Interviewer: What is the target, and where is the site?

Designer: It is a winged helix-turn-helix transcriptional regulator from Bacillota, possibly just one domain. The site spans several helices and the loop from Val20 to Ile26. Every structure and outcome here is a computer prediction, not a measurement.

Interviewer: The target sequence is MSYKNLAEQFFQTNYQMKKVNHQQIIDESLRGEIFTLLFLRDRKNNALPGEISEIMQISSARVASILNNLENKGFIERQIDKADRRRILVSLTSLGKESANAHYQEVINQICKMFEILGEKDAKEFIRIMNKILDIASTMECT

The starting binder, our first parent sequence, is SRRKLIRLLAELILAMMAKAPGSFILRHVRRENRRSGRRTRRSRRELAVAAFFAQEAYDAHDRADDRFYRFVAEEASQ

Predicted complex (target, then binder):
């Protein structure tokens, strides 16, 4: 049992994944729209454009363009915050919620295809190990 | 410090692990594009969402990698 050998194997596996080209299959505008819909889907509260800009690490001008496209598609609406009229709140419409859910389901479907090939036992082990690593990181941060 | 180093390494490893499903999805999308040429608008939209996941996995790894090596460089300069 050599942890050095295991670490070297892990490094080589990661190196092989570097060769996978993730060339843009969708333009940056559509990518931003998909991310924004998923972000708004997962929130309990409406969002400020600044929150979207911060999460995506893009300019306010880019956020405005994404939001305009989503609004034109009927996926979001913007309303003045009654508690602070200087603020504009962004929320999903019913159609936007449906679109966001469809996007989520497609990602899940693709992961399902991979896990079906991997097999249930190995898929469960993969998730268990990811959670264990996450727990290790969380414990170090808290203590 | 050692605690911060371990945390950053764990985050990098998690991001690397996410690339495995992303890599699988990307190969599938590329294969479907070659076989299908131009498919229905619904099918292309579904493939675009899958490609989004793959692209995010690689970008998250790049960000975690950058954070890790910046920390290492700062510690080495001490």
């Amino acid at each position: 049992m050599s942890y050095k050998n295991l670490a070297e194997q892990f490094f080589q596996t990661n190196y092989q994944m570097k060769k996978v080209n993730h060339q843009q299959i969708i333009d940056e505008s559509l990518r931003g729209e998909i991310f924004t819909l998923l972000f708004l889907r997962d929130r309990k509260n409406n969002a400020l454009p600044g929150e979207i800009s911060e999460i995506m690490q893009i300019s306010s001008a880019r956020v405005a363009s994404i939001l305009n496209n989503l609004e034109n598609k009927g996926f979001i609406e913007r309303q003045i915050d009654k508690a602070d009229r200087r603020r504009i709140l962004v929320s999903l419409t019913s159609l936007g919620k449906e679109s966001a859910n469809a996007h989520y389901q497609e990602v899940i479907n693709q992961i399902c295809k991979m896990f079906e090939i991997l097999g249930e036992k190995d898929a469960k082990e993969f998730i268990r190990i990811m959670n264990k690593i996450l727990d290790i990181a969380s414990t170090m941060e808290c203590t | 410090s050692r605690r911060k180093l371990i945390r950053l390494l764990a985050e990098l490893i998690l991001a690397m692990m996410a690339k495995a499903p992303g890599s699988f999805i990307l190969r599938h999308v590329r294969r479907e594009n070659r076989r299908s040429g131009r498919r229905t608008r619904r099918s292309r939209r579904e493939l675009a969402v899958a490609a989004f996941f793959a692209q995010e996995a690689y970008d998250a790894h790049d960000r975690a990698d950058d954070r890790f090596y910046r920390f290492v460089a700062e510690e080495a300069s001490q």

The first candidate is R3E/A10T/L26V/F53L. Binder Arg3 grazes target Met140, Ala10 meets Ala137, Leu26 meets Val20 and Ile25, and Phe53 meets Val107 and Ile111. How does recognition change?

Designer: It is predicted to suffer badly. No reliable pose emerges, and no single mutation can be blamed.

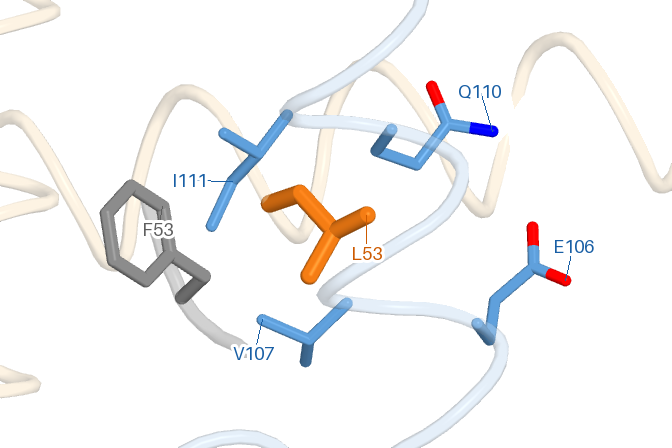
F53L near target Val107 and Ile111, with the old side chain gray, the new one orange and target residues blue. Dashes in these pictures mark polar contacts in a single prediction; the text counts only contacts that most of the models share.

Interviewer: Rate E46Q/Y58H/H61Y. Binder Glu46 lies against the like-charged target Glu106, Tyr58 touches Val20 and His22 and hydrogen-bonds to Met17's backbone, and His61 brushes Asn14.

Designer: Beneficial, most likely, and this becomes the parent sequence. Gln46 rests on target His103, His58 on His22, and Tyr61 hydrogen-bonds to Asn14 while covering Met17 and Lys18. Relieved repulsion and the tyrosine's reach may both help, though neither is isolated.

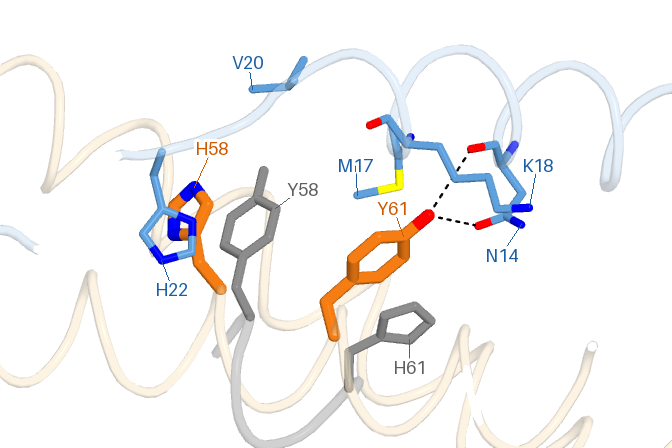
H61Y and Y58H with target Asn14, Met17, Lys18 and His22.

Interviewer: Binder His58 now leans on target His22. Does H58F hold on as well?

Designer: No, far less well in the prediction, with no dependable pose. Tyrosine and histidine can both hydrogen-bond, so this spot beside the target's loop may need a polar group.

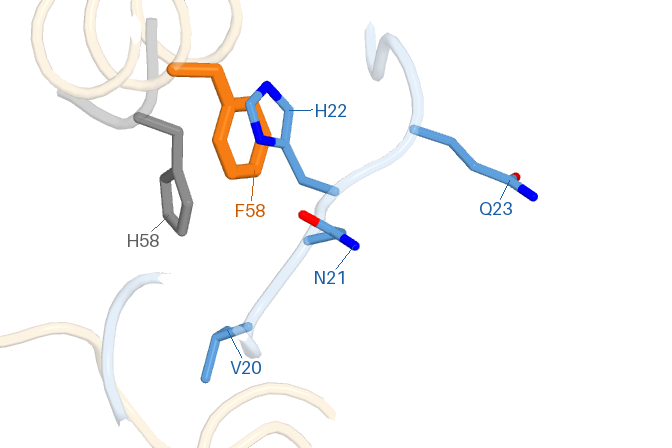
H58F overlaid on the parent's pose, near target Val20 and His22.

Interviewer: Binder Val49 touches target Ile34 and His103. Is V49K stronger or weaker?

Designer: Much weaker, by prediction, and it finds no clear placement. A long, charged side chain probably fits poorly in this largely nonpolar spot.

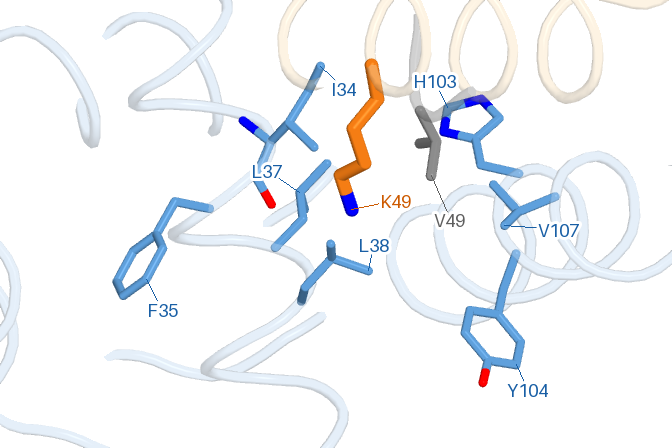
V49K superimposed on the parent's pose, near target Ile34, His103 and Val107.

Interviewer: Binder Pro21 sits against target Met114. What does P21D do to recognition?

Designer: Predicted recognition drops sharply, leaving the pose uncertain. Burying a carboxylate among hydrophobic side chains is the likely cost.

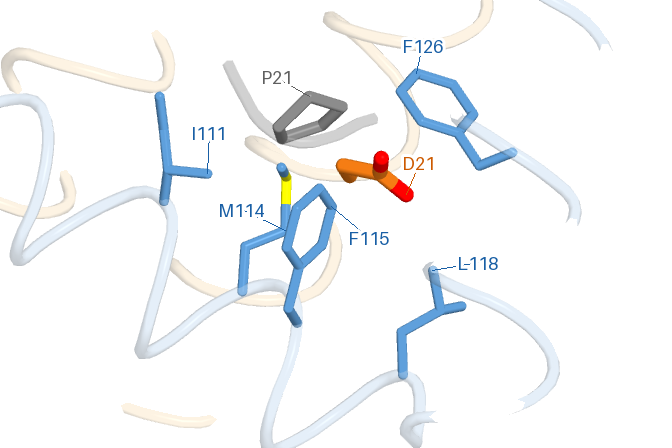
P21D with target Ile111, Met114 and Phe126.

Interviewer: How would you rate F68Q? Binder Phe68 contacts target Phe11.

Designer: Very harmful, most likely. The model cannot settle on a complex, which suggests the aromatic pairing matters and a polar amide cannot replace it.

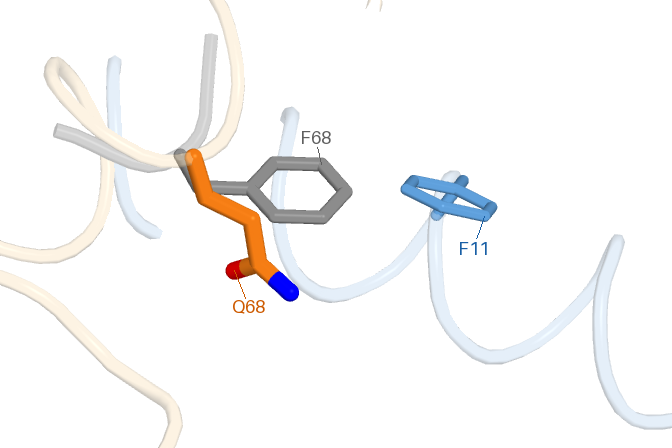
F68Q laid onto the parent's pose, beside target Phe11.

Interviewer: Binder Met17 reaches target Phe126, Ile129 and Met130. Does M17I keep the same grip?

Designer: No, it is expected to hold less well. Ile17 keeps Phe126 and Met130 but loses Ile129, perhaps because a branched side chain reaches less far than flexible methionine.

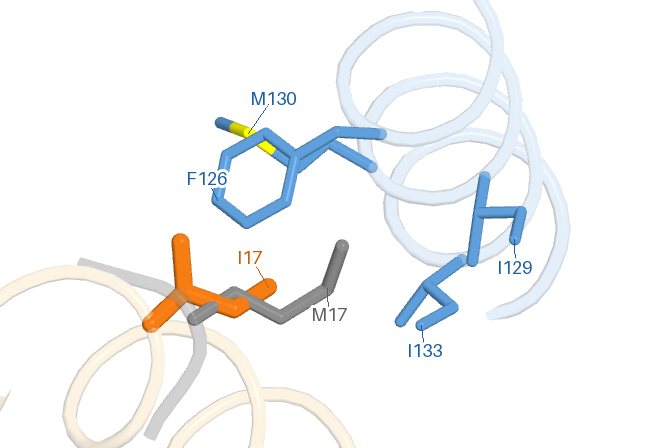
M17I with target Phe126, Ile129 and Met130.

Interviewer: Binder Phe52 nestles among target Ile26, Arg31, Ile34, Phe35 and Leu38. Is F52V stronger or weaker?

Designer: Far weaker, the prediction says, with no trustworthy pose. Valine presumably leaves much of that pocket empty.

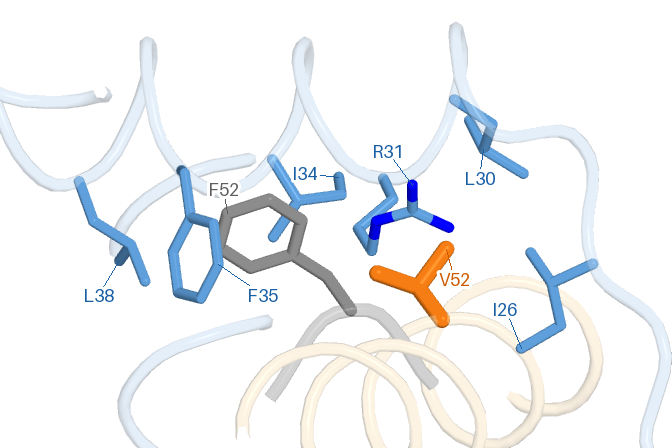
F52V with target Ile26, Arg31, Ile34, Phe35 and Leu38.

Interviewer: Take L9W/L14F/Q55W/D65Q. Binder Leu9 touches target Phe10, and Leu14 touches Met130, Ile133 and Leu134. Gln55 hydrogen-bonds to Ile25's backbone, while Asp65 bonds to Asn14 and forms a salt bridge with Lys18. How does recognition fare?

Designer: Much worse, as computed, and no convincing complex forms. Added bulk or lost polar bonds could be responsible, but they cannot be separated.

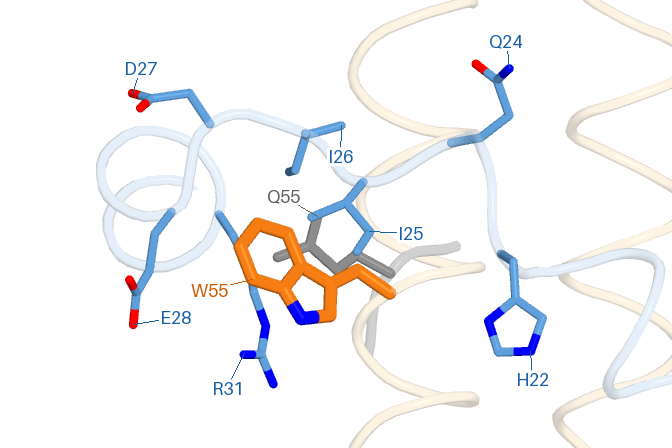
Q55W with target Gln24, Ile25, Ile26 and Arg31.

Interviewer: Rate S23V. Binder Ser23 has no lasting contact with the target.

Designer: Probably beneficial, so it is carried forward. Val23 meets target Val20, plausibly adding hydrophobic contact with the loop. Elsewhere, binder Arg45 gains target Ala102, while binder Phe24 loses Lys113.

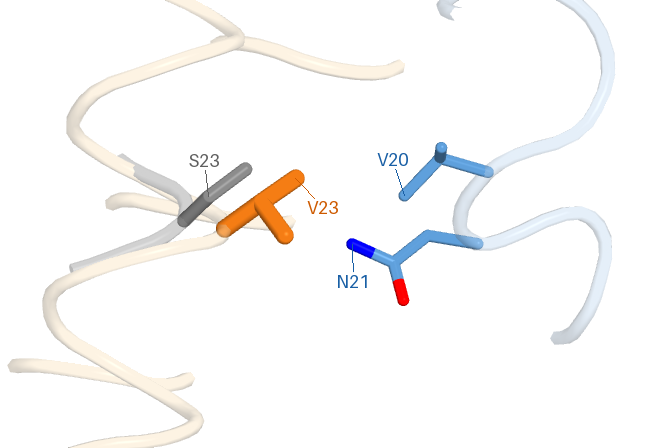
S23V beside target Val20 and Asn21.

Interviewer: Binder Pro21 still rests on target Met114. Does P21M hold on as well?

Designer: Yes, and even better in the model, making it the parent sequence. Met21 touches target Ile111, Met114 and Phe126, although binder Val23 loses Val20. A flexible, nonpolar chain seems to fill the hollow that disfavored aspartate.

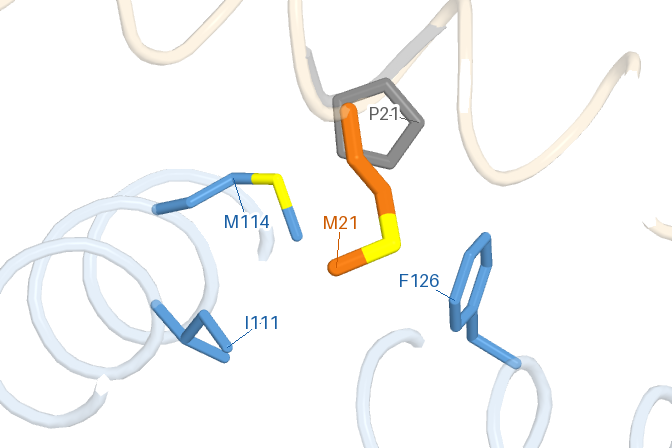
P21M with target Ile111, Met114 and Phe126.

Interviewer: Binder Arg42 only skims target Asn109. Is R42N stronger or weaker?

Designer: Neither, it is predicted to be about on par, and we keep arginine. Asn42 makes no persistent contact, so this position probably contributes little.

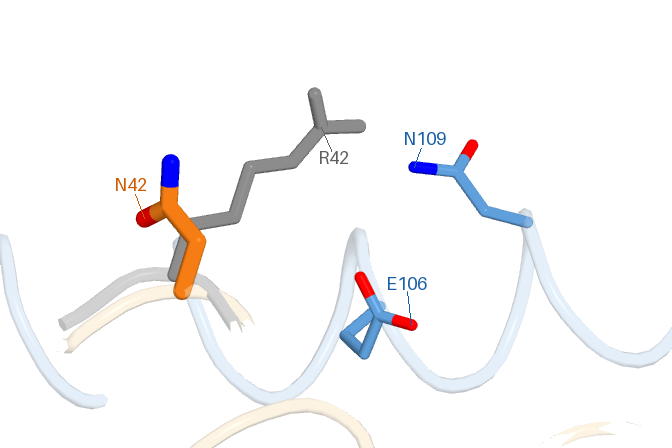
R42N near target Glu106 and Asn109.

Interviewer: Consider H28M/F53L/H58N/V72L. Binder His28 grazes target Lys113 and Ile117, His58 touches His22, and Phe53 and Val72 have no stable contacts here. What happens to recognition?

Designer: It is predicted to improve, and all these mutations join the parent sequence. Met28 lies across target Gln110, Lys113 and Ile117, Leu53 meets Val107, and Leu72 makes no regular contact. Asn58 hydrogen-bonds to His22's backbone, consistent with a polar preference there. Credit cannot be divided, but F53L, also in the first candidate, is evidently tolerated in this setting.

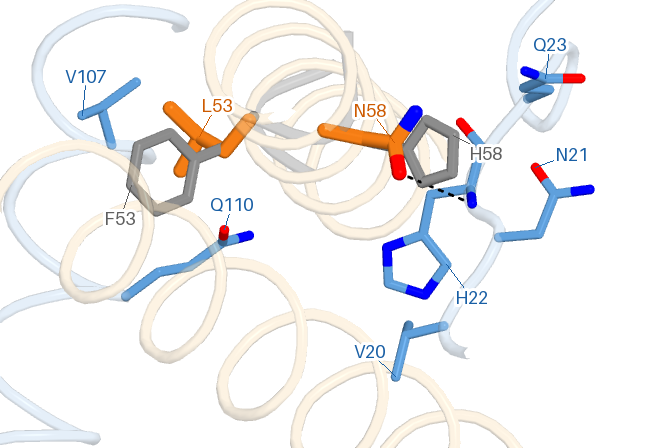
H58N and F53L with target His22, Val107 and Gln110.

Interviewer: Rate M21Y/F24L/V49H/D65A. Binder Met21 touches target Met114 and Phe126, and Phe24 touches Met114 and Ile117. Val49 meets His103, Glu106, Val107 and Gln110, and Asp65 pairs with Asn14 and Lys18.

Designer: Strongly harmful, most likely, with no well-defined pose. Several packed side chains change shape and a salt bridge is removed, so the cause stays open.

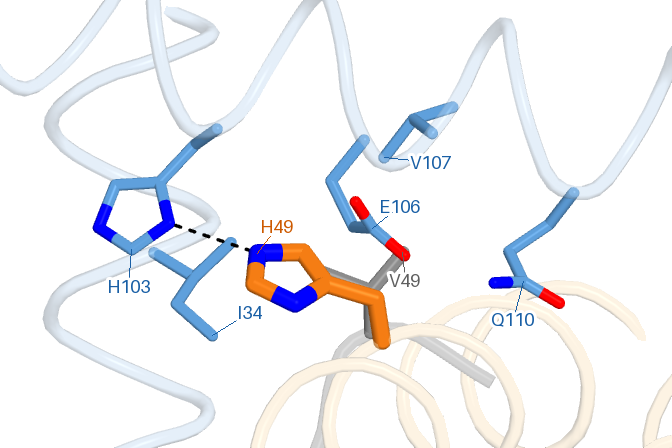
V49H with target His103, Glu106, Val107 and Gln110.

Interviewer: In A10Y/F24V/D65R/F68V, binder Ala10 starts against target Ala137, Phe24 against Met114 and Ile117, Asp65 against Asn14 and Lys18, and Phe68 against Phe11. Does it hold on as well?

Designer: No, its predicted hold is far poorer. Tyr10 reaches target Ile133, Ile136 and Met140, but Val24 keeps only Met114, and Arg65 and Val68 lose their partners. Arginine may repel Lys18, though the losses could act together.

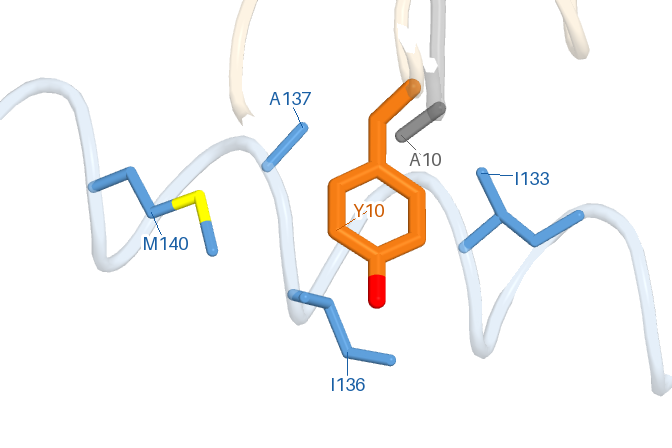
A10Y with target Ile133, Ile136, Ala137 and Met140.

Interviewer: And A10S/V49Y/A51D/F68N? Binder Ala10, Val49 and Phe68 have the contacts just described, and Ala51 touches target Ile25 and Ile26. Stronger or weaker?

Designer: Much weaker, as modelled. Ser10 keeps target Ala137, Tyr49 hydrogen-bonds to His103, and Asp51 bonds to the backbone of Ile25 and Ile26. Yet position 49 loses Val107 and Gln110, and Asn68 loses Phe11. The new hydrogen bonds apparently cannot make up for lost packing.

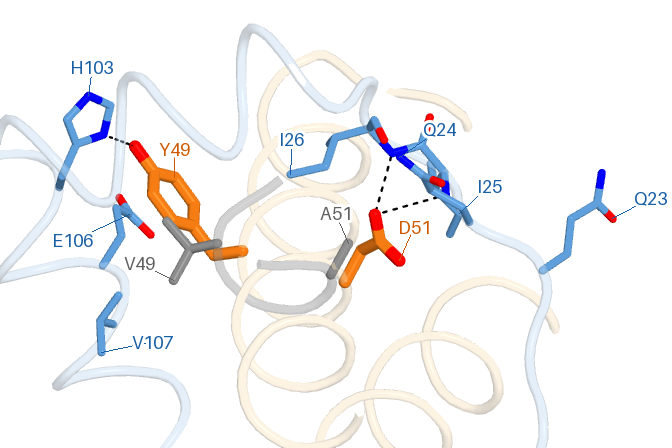
V49Y and A51D with target Ile25, Ile26, His103 and Val107.

Interviewer: Binder Arg3 rests on target Thr143. How does R3K affect recognition?

Designer: It looks essentially the same in the prediction, so arginine stays. Lys3 just brushes target Met140, and this edge position seems to accept either positive side chain.

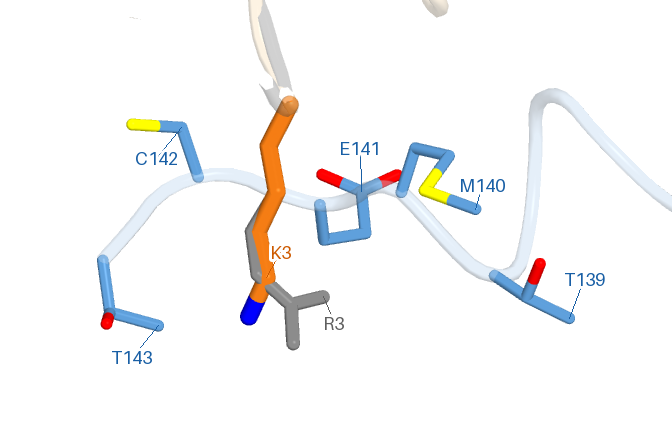
R3K near target Met140 and Thr143.

Interviewer: Which design comes out best overall?

Designer: The one carrying P21M/S23V/H28M/E46Q/F53L/H58N/H61Y/V72L, predicted to bind far better than the start, with a confidently modelled interface. Its sequence is SRRKLIRLLAELILAMMAKAMGVFILRMVRRENRRSGRRTRRSRRQLAVAAFLAQEANDAYDRADDRFYRFLAEEASQ

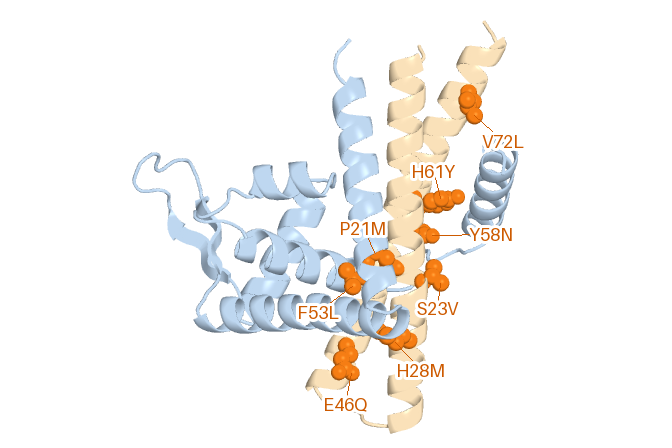
The whole final complex, with the target pale blue, the binder pale orange and side chains differing from the start as orange spheres.

Interviewer: So what does this target want from a binder?

Designer: The predictions favor well-fitted hydrophobic side chains. Single mutations support large aromatics at binder position 52, in the pocket by target Phe35, and at 68, against Phe11. They favor flexible methionines at 17 and 21, near target Phe126, and valine at 23 and 49.

Around that core, they favor a hydrogen-bonding side chain at binder 58, beside target His22. With less direct evidence, they support binder Tyr61 and Asp65 at target Asn14 and Lys18, Phe24 and Met28 near Ile117, Gln55 along the loop, a neutral residue at 46 by Glu106, and acids at 56 and 59 facing Arg31. Binder positions 3 and 42 look more forgiving.

The changes to avoid, on these predictions, are a charge at binder 21 or 49, phenylalanine at 58, branching at 17, and giving up the aromatic ring at 52 or 68.